# Mutating a nanobody against a bacterial IS200-like protein

The starting design is a 121-residue nanobody, modelled with its framework and CDR loops against a bacterial transposase IS200-like domain-containing protein. The structures and binding effects described here are computed, and experiments might show otherwise.

Target: MPSVRISKELASGIYYLTFTVRNWYYIFDRHNRFQILADSLKYCQKNKGVKIYAYVFMINHLHLIASGYDMIGFVRDFKRHTSKEMQNNIIATELGVLRLFDLGNGKYEFWSRTNMPKMIESEEYIIQKINYVHANPVRRQYVKKPEDWMWSSANPDSDIVIEPLVL

Starting nanobody: EVQLVESGGGTVQPGGSLRLSCEVSGTIFSFYAMGWDRQAPGKQRELVATIYSNGRTKYADSVKGRFAISRDKDKNTVYLEMNNLKPEDTAVYYCDVLYRSRVDGGLLSSWGQGTQVTVSS

Predicted structure:
């Protein structure tokens, strides 16, 4: 099945990315798992040249608006690293859940293969997508205002470095 | 509201056999998977055996050929036949289930209190 694909000619553009947990399992809201996602993004900012314009972590998926010189490498490495860290965390805290991700044949798959990246081609569309990303916890009734969700670039206390849009 | 009761643990000599049972009760719309995991003293908890709703099974490499998982749908029970037991199989064994309680509900996970298996030399 296809994974996230980014055209080589368009690899340096700004992308809207969604990473979804296999079987839509609600998993991030416990055992410090949101922090695993945040730490991996910070590592990628520092070491992979990834620029993040917006993010939100939901309980079973996350959205990013991001760019970088090697977005294909970023997606591959982020998925690999977070999958390994999540597996180690699940082993330590609720091992039986790992059965959801066991494909057989000695393979595990934490992330769904289903989402296609969308290149964002206009300044106006970037702003619309940022607003959409930030509103997601309100639509899901986690919080009343976007800035109240701790795991979002809408929160002023976010420690993930957010790239300003200088337009 | 799902309850799991393990039984069949005990102490055996190396090379011996045990059969673990896990009775599952409560309201379940559908099962996704059932299985056994274990935790030895000072070791990380590990998956041992899985049986999926479609009948497929999976085993840890350390137990392949020695352990067999099965299910009796009439009794809503899952079994683990453990043969040629070794001291390294000493652990608390837990039964677990992944299931849906309603048509539109997400997957839920429950496990029992565990049963001790001791293989003494």
């Amino acid at each position: 099945m296809p994974s996230v694909r980014i055209s080589k000619e368009l690899a340096s553009g700004i992308y809207y990315l969604t990473f979804t947990v296999r079987n839509w399992y609600y998993i991030f809201d416990r055992h410090n798992r949101f922090q695993i996602l945040a730490d991996s993004l910070k590592y990628c900012q520092k070491n992979k040249g990834v620029k993040i314009y917006a993010y939100v972590f939901m309980i079973n998926h996350l959205h990013l608006i991001a760019s970088g010189y090697d977005m294909i490498g970023f997606v591959r490495d982020f998925k690999r690293h977070t999958s390994k860290e999540m597996q180690n965390n699940i082993i330590a805290t609720e091992l039986g859940v790992l059965r959801l991700f066991d494909l057989g044949n000695g393979k595990y798959e934490f992330w769904s293969r289903t989402n296609m990246p969308k290149m964002i081609e206009s300044e106006e569309y970037i702003i619309q997508k940022i607003n959409y990303v930030h509103a997601n916890p309100v639509r899901r009734q986690y919080v009343k205002k976007p800035e109240d969700w701790m795991w979002s670039s809408a929160n002023p206390d976010s420690d993930i470095v957010i790239e300003p849009l200088v337009l | 509201e799902v309850q799991l009761v393990e039984s069949g643990g005990g102490t055996v000599q190396p090379g011996g056999s045990l059969r673990l049972s896990c009775e599952v009760s409560g309201t379940i719309f559908s099962f996704y998977a059932m299985g056994w995991d274990r935790q030895a003293p000072g070791k990380q908890r590990e998956l041992v055996a899985t049986i999926y709703s479609n009948g497929r099974t999976k085993y840890a490499d350390s137990v392949k050929g020695r352990f067999a998982i099965s299910r009796d749908k009439d009794k809503n029970t899952v079994y683990l036949e453990m043969n040629n037991l070794k001291p390294e199989d000493t652990a608390v064994y837990y039964c677990d289930v992944l299931y849906r309680s309603r048509v539109d509900g997400g997957l839920l996970s429950s496990w029992g209190q565990g049963t001790q298996v001791t293989v003494s030399s």

Residues are numbered sequentially along each chain, without an antibody numbering scheme. The binder's Asp96 forms a salt bridge with target Arg99, which also hydrogen-bonds to binder Thr50 and the backbone of Ala49. Binder Tyr32, Leu98 and Leu107 gather around target Leu100, while framework residues Asp37, Arg45 and Leu47 meet target Leu95. Each step mutates the incumbent, the best design so far.

## Step 1

With Gly35→Leu, Tyr52→Asp and Leu107→Asn, predicted affinity decreases sharply. No reliable pose emerges, so only the old contacts offer clues. Gly35 in CDR1 lies close to target Arg99, where leucine may not fit. Tyr52 in CDR2 grazes target Arg99 and Asp102, and Leu107 in CDR3 covers target Tyr25 and Leu100, a surface probably less suited to asparagine.

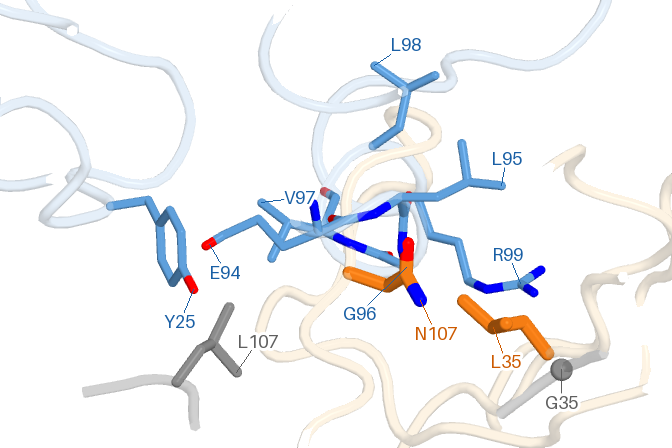
Leu107→Asn and Gly35→Leu are overlaid on the incumbent's pose near target Tyr25 and Arg99, with old side chains gray, new ones orange and target residues blue. Here and below, any dashes link polar atoms that lie close in one sampled model; the discussion ignores those that don't recur across predictions.

## Step 2

Met34→Leu, Leu98→Ile and Gly105→Glu together improve predicted binding, and the variant becomes the incumbent. Ile98 in CDR3 keeps leucine's hydrophobic contact with target Leu100. Positions 34 and 105 make no consistent contact before or after, and binder Gln44 loses its hold on target Ile91. These contacts do not explain the gain.

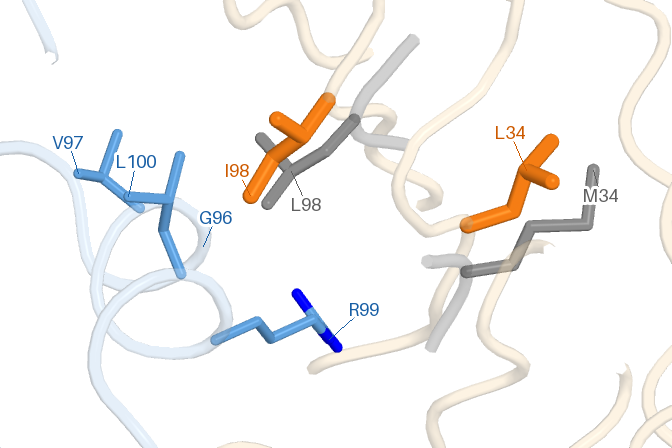
Leu98→Ile and Met34→Leu are shown with target Gly96, Val97, Arg99 and Leu100.

## Step 3

Combining Tyr32→Val, Gly35→Leu and Asp96→Asn sends computed binding far down, leaving no credible pose. Valine shortens the CDR1 side chain that reached target Leu100. Beside target Arg99, leucine adds bulk and asparagine removes a complementary charge. Any of these could contribute.

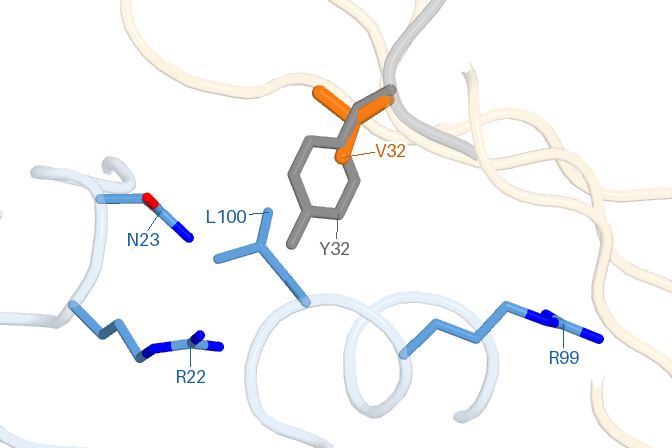
Tyr32→Val is overlaid on the incumbent's pose near target Arg22, Asn23, Arg99 and Leu100.

## Step 4

The predicted effect of Gly35→Gln, Thr50→His and Tyr52→Trp is strongly negative. The complex is too uncertain to inspect, but all three original residues border target Arg99: Thr50 hydrogen-bonds to it, and Tyr52 now bonds to its backbone. Enlarging them together may crowd the arginine out.

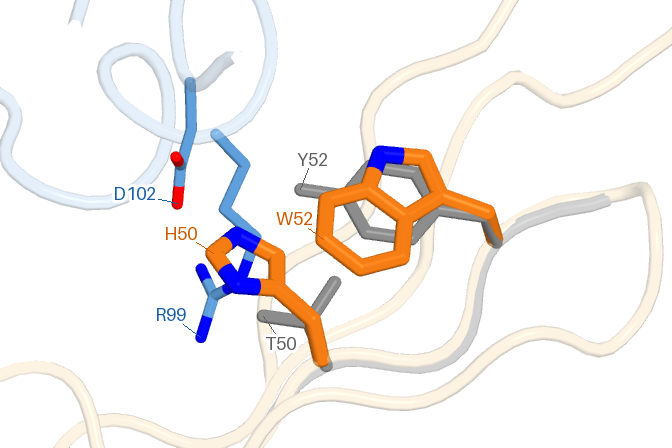
Tyr52→Trp and Thr50→His are overlaid on the incumbent's pose beside target Arg99 and Asp102.

## Step 5

A variant carrying Tyr52→Arg, Lys58→Leu and Leu107→Lys is predicted to bind much worse and cannot be placed with confidence. Leucine cannot keep the salt bridge between Lys58, in CDR2, and target Asp102. The other mutations put positive charge near target Arg99 and in place of hydrophobic packing on target Tyr25, both plausible costs.

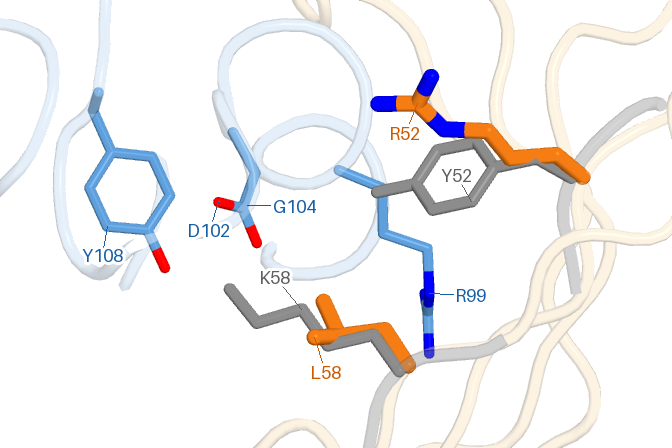
Lys58→Leu and Tyr52→Arg are overlaid on the incumbent's pose near target Arg99, Asp102 and Tyr108.

## Step 6

After Gly35→Pro, Leu108→Ile and Ser109→Arg, predicted binding is greatly reduced, with no dependable pose. In CDR3, Leu108 only brushes target Tyr25, and Ser109 skims target Tyr25, Glu94 and Val97. Proline may distort the strand at position 35, or arginine may be too large at 109.

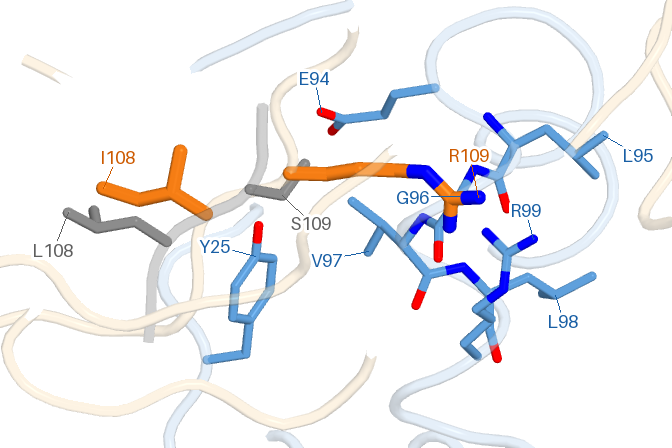
Ser109→Arg and Leu108→Ile are overlaid on the incumbent's pose near target Tyr25, Glu94 and Val97.

## Step 7

Gly35→Leu returns with Gly106→Asp and Leu107→Phe, and predicted affinity decreases steeply. The binder has no settled placement. Aspartate adds charge where Gly106 grazed target Tyr26, and phenylalanine enlarges the residue against target Tyr25. Since Gly35 is also replaced, neither CDR3 mutation can be judged separately.

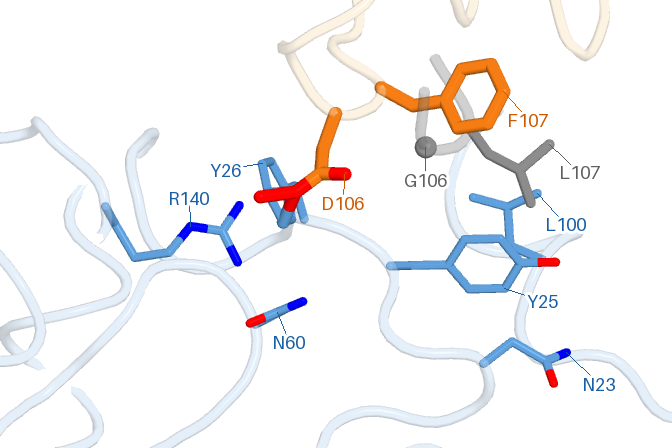
Leu107→Phe and Gly106→Asp are shown with target Tyr25, Tyr26, Leu100 and Arg140.

## Step 8

Tyr32→Lys alone is predicted to bind worse. Tyrosine rests against target Leu100, whereas lysine makes only glancing contact with Leu100 and Asn23. A broad aromatic ring seems to cover this nonpolar spot better than a flexible, charged chain.

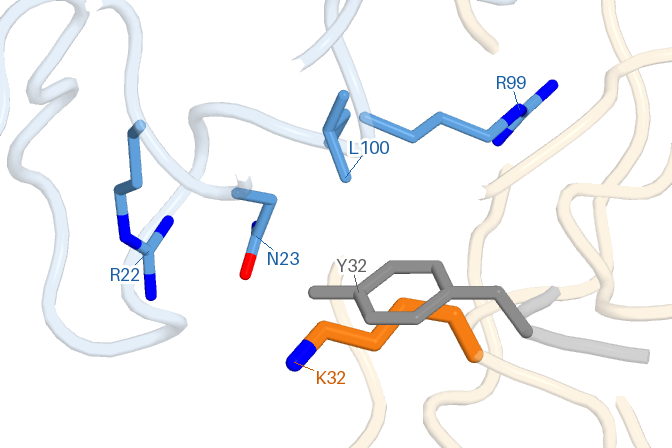
Tyr32→Lys is shown with target Arg22, Asn23, Arg99 and Leu100.

## Step 9

Computed binding goes down heavily with Asp96→Lys, Leu107→Gly and Ser109→Pro, and no convincing pose remains. Lysine puts a like charge where aspartate paired with target Arg99. Glycine removes the side chain against target Tyr25, while proline restricts the CDR3 backbone. Their separate costs are unknown.

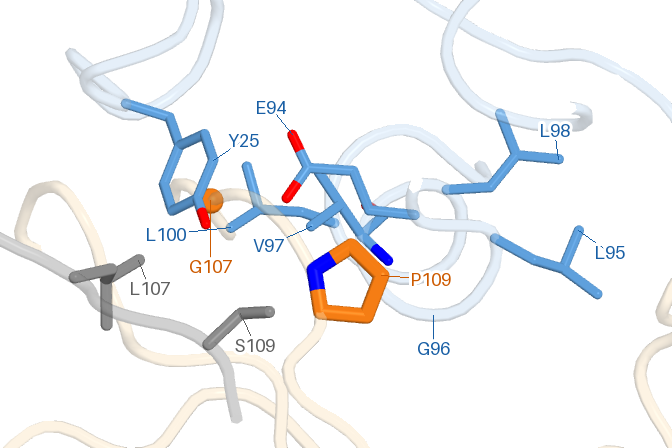
Leu107→Gly and Ser109→Pro are overlaid on the incumbent's pose near target Tyr25, Glu94 and Val97.

## Step 10

With Gly106→Val alone, predicted affinity increases, giving a new incumbent. Valine packs against target Tyr26, which glycine hardly reached. Binder Tyr32 also gains contact with target Tyr25, and Ile98 with target Gly96 and Val97. A small branched hydrophobe may both cover the ring and help seat neighbouring residues.

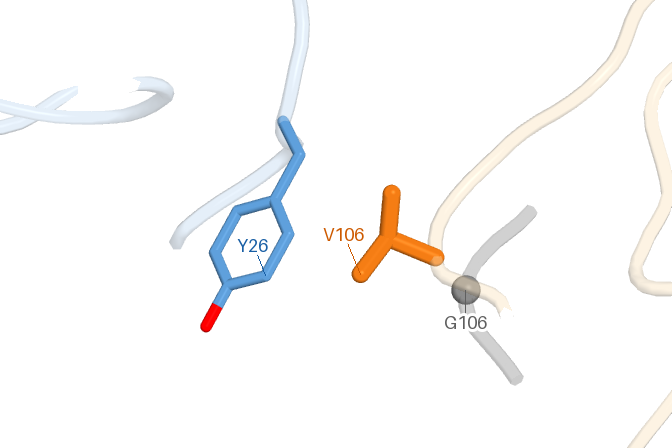
Gly106→Val is shown beside target Tyr26, with the old binder laid onto the new pose.

## Step 11

Val106→Pro reduces predicted binding. Proline still meets target Tyr26, but Tyr32 loses target Tyr25 and Ile98 trades target Gly96 for Arg99. Binder Lys58 exchanges a hydrogen bond to the backbone of target Asp102 for a salt bridge. Proline's constrained backbone may shift the wider fit, so Val106 stays.

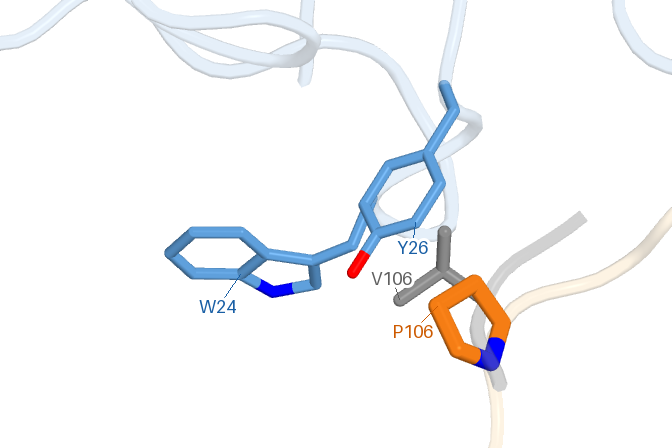
Val106→Pro is shown with target Trp24 and Tyr26, with the old binder laid onto the new pose.

## Step 12

For Tyr32→Arg, Asp96→Tyr and Val106→Thr, the predicted effect is very negative, and the pose is unresolved. Arginine replaces the ring against target Tyr25 and Leu100, echoing step 8. Tyrosine puts bulk where aspartate paired with target Arg99, and threonine makes the partner of target Tyr26 more polar.

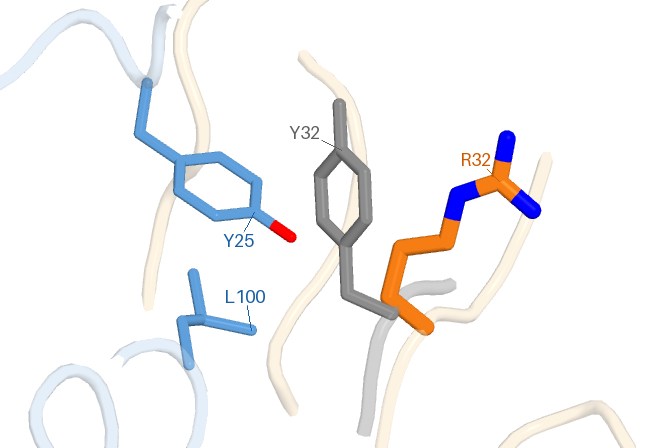
Tyr32→Arg is overlaid on the incumbent's pose beside target Tyr25 and Leu100.

## Step 13

Lys58→Ser, Asp96→Gly and Val103→Ile improve predicted binding, and all three are carried forward. Ser58 hydrogen-bonds to target Asp102, while binder Arg56 takes over lysine's bond to its backbone, despite approaching the like-charged target Arg22. Position 103 in CDR3 remains without steady contact.

Glycine gives up the salt bridge from position 96, but framework Asp37 now pairs with target Arg99, so the charge partner can evidently come from elsewhere. Binder Ala49 loses its bond to that arginine, Tyr32 leaves target Leu100, and Ile98 leaves target Gly96. The gain cannot be assigned to one mutation.

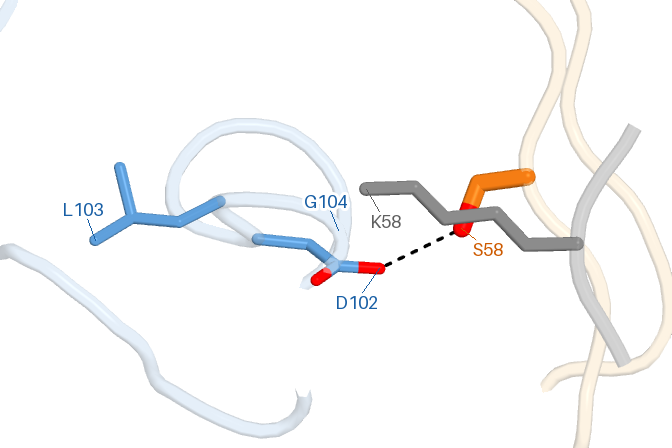
Lys58→Ser is shown with target Asp102, Leu103 and Gly104.

## Step 14

With Tyr32→Trp, Tyr52→Phe and Ser58→Leu, predicted binding is essentially unchanged, and the incumbent stays. Tryptophan reaches target Tyr26 as well as Tyr25. Phenylalanine loses the hydrogen bond to target Arg99 but packs against it and Leu100, and leucine touches target Asp102 without bonding. Added packing may offset the lost hydrogen bonds.

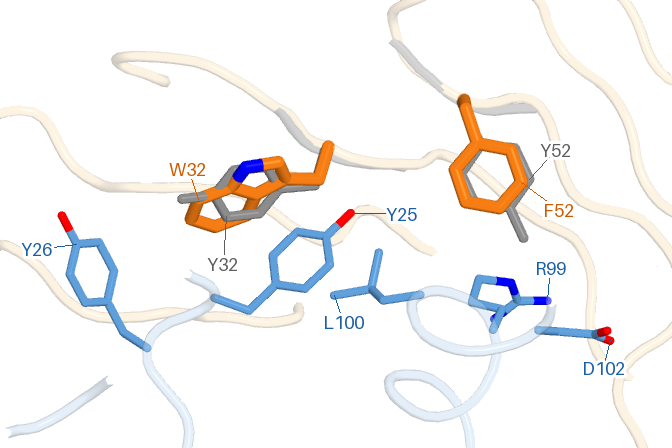
Tyr32→Trp and Tyr52→Phe are shown with target Tyr25, Tyr26, Arg99, Leu100 and Asp102.

## Step 15

Tyr32→Trp, Gly35→Leu and Ser109→Thr give a variant predicted to bind far worse, with no trustworthy pose. Tryptophan was accommodated beside target Tyr25 in step 14, and Ser109 has no lasting contact. Suspicion therefore falls on crowding of target Arg99 by Leu35, although position 35 is never changed alone.

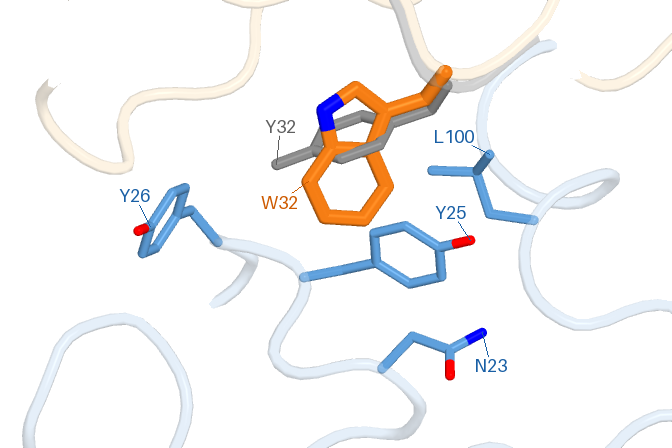
Tyr32→Trp is overlaid on the incumbent's pose near target Tyr25, Tyr26 and Leu100.

## The final design

The best design comes from step 13 and is predicted to bind far better than the start, with a confidently modelled interface. It carries Met34→Leu, Lys58→Ser, Asp96→Gly, Leu98→Ile, Val103→Ile, Gly105→Glu and Gly106→Val.

Final nanobody: EVQLVESGGGTVQPGGSLRLSCEVSGTIFSFYALGWDRQAPGKQRELVATIYSNGRTSYADSVKGRFAISRDKDKNTVYLEMNNLKPEDTAVYYCGVIYRSRIDEVLLSSWGQGTQVTVSS

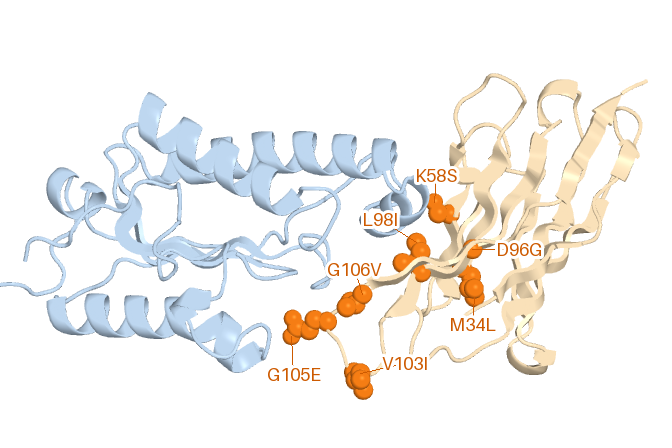
The final complex shows the target in pale blue, the binder in pale orange and the side chains that differ from the start as orange spheres.

## What this target wants

The predictions favor room and an acidic partner for target Arg99. Binder Asp37 supplies the charge, with hydrogen bonds from Thr50, Tyr52 and the backbone of Trp36. Nearby, Ser58 and Arg56 bond to target Asp102, though neither the serine nor the Tyr52 hydroxyl appears indispensable.

The target's nonpolar surfaces favor an aromatic residue at binder position 32 and aliphatic ones in CDR3. Leu107 covers target Tyr25, Tyr26 and Val97, Ile98 meets target Val97 and Leu100, and framework Leu47 covers target Leu95. Valine is favored at 106, although its packing on Tyr26 is not evident in the final model. There, binder Arg100 and Glu105 meet that ring, and Glu105 also forms a salt bridge with target Arg140 and a hydrogen bond with target Tyr142.

Single mutations argue against lysine at binder position 32 and proline at 106. Combined mutations suggest, less directly, keeping Gly35 and Leu107 and avoiding bulk or positive charge at 96, since every variant making such a change is predicted to bind far worse.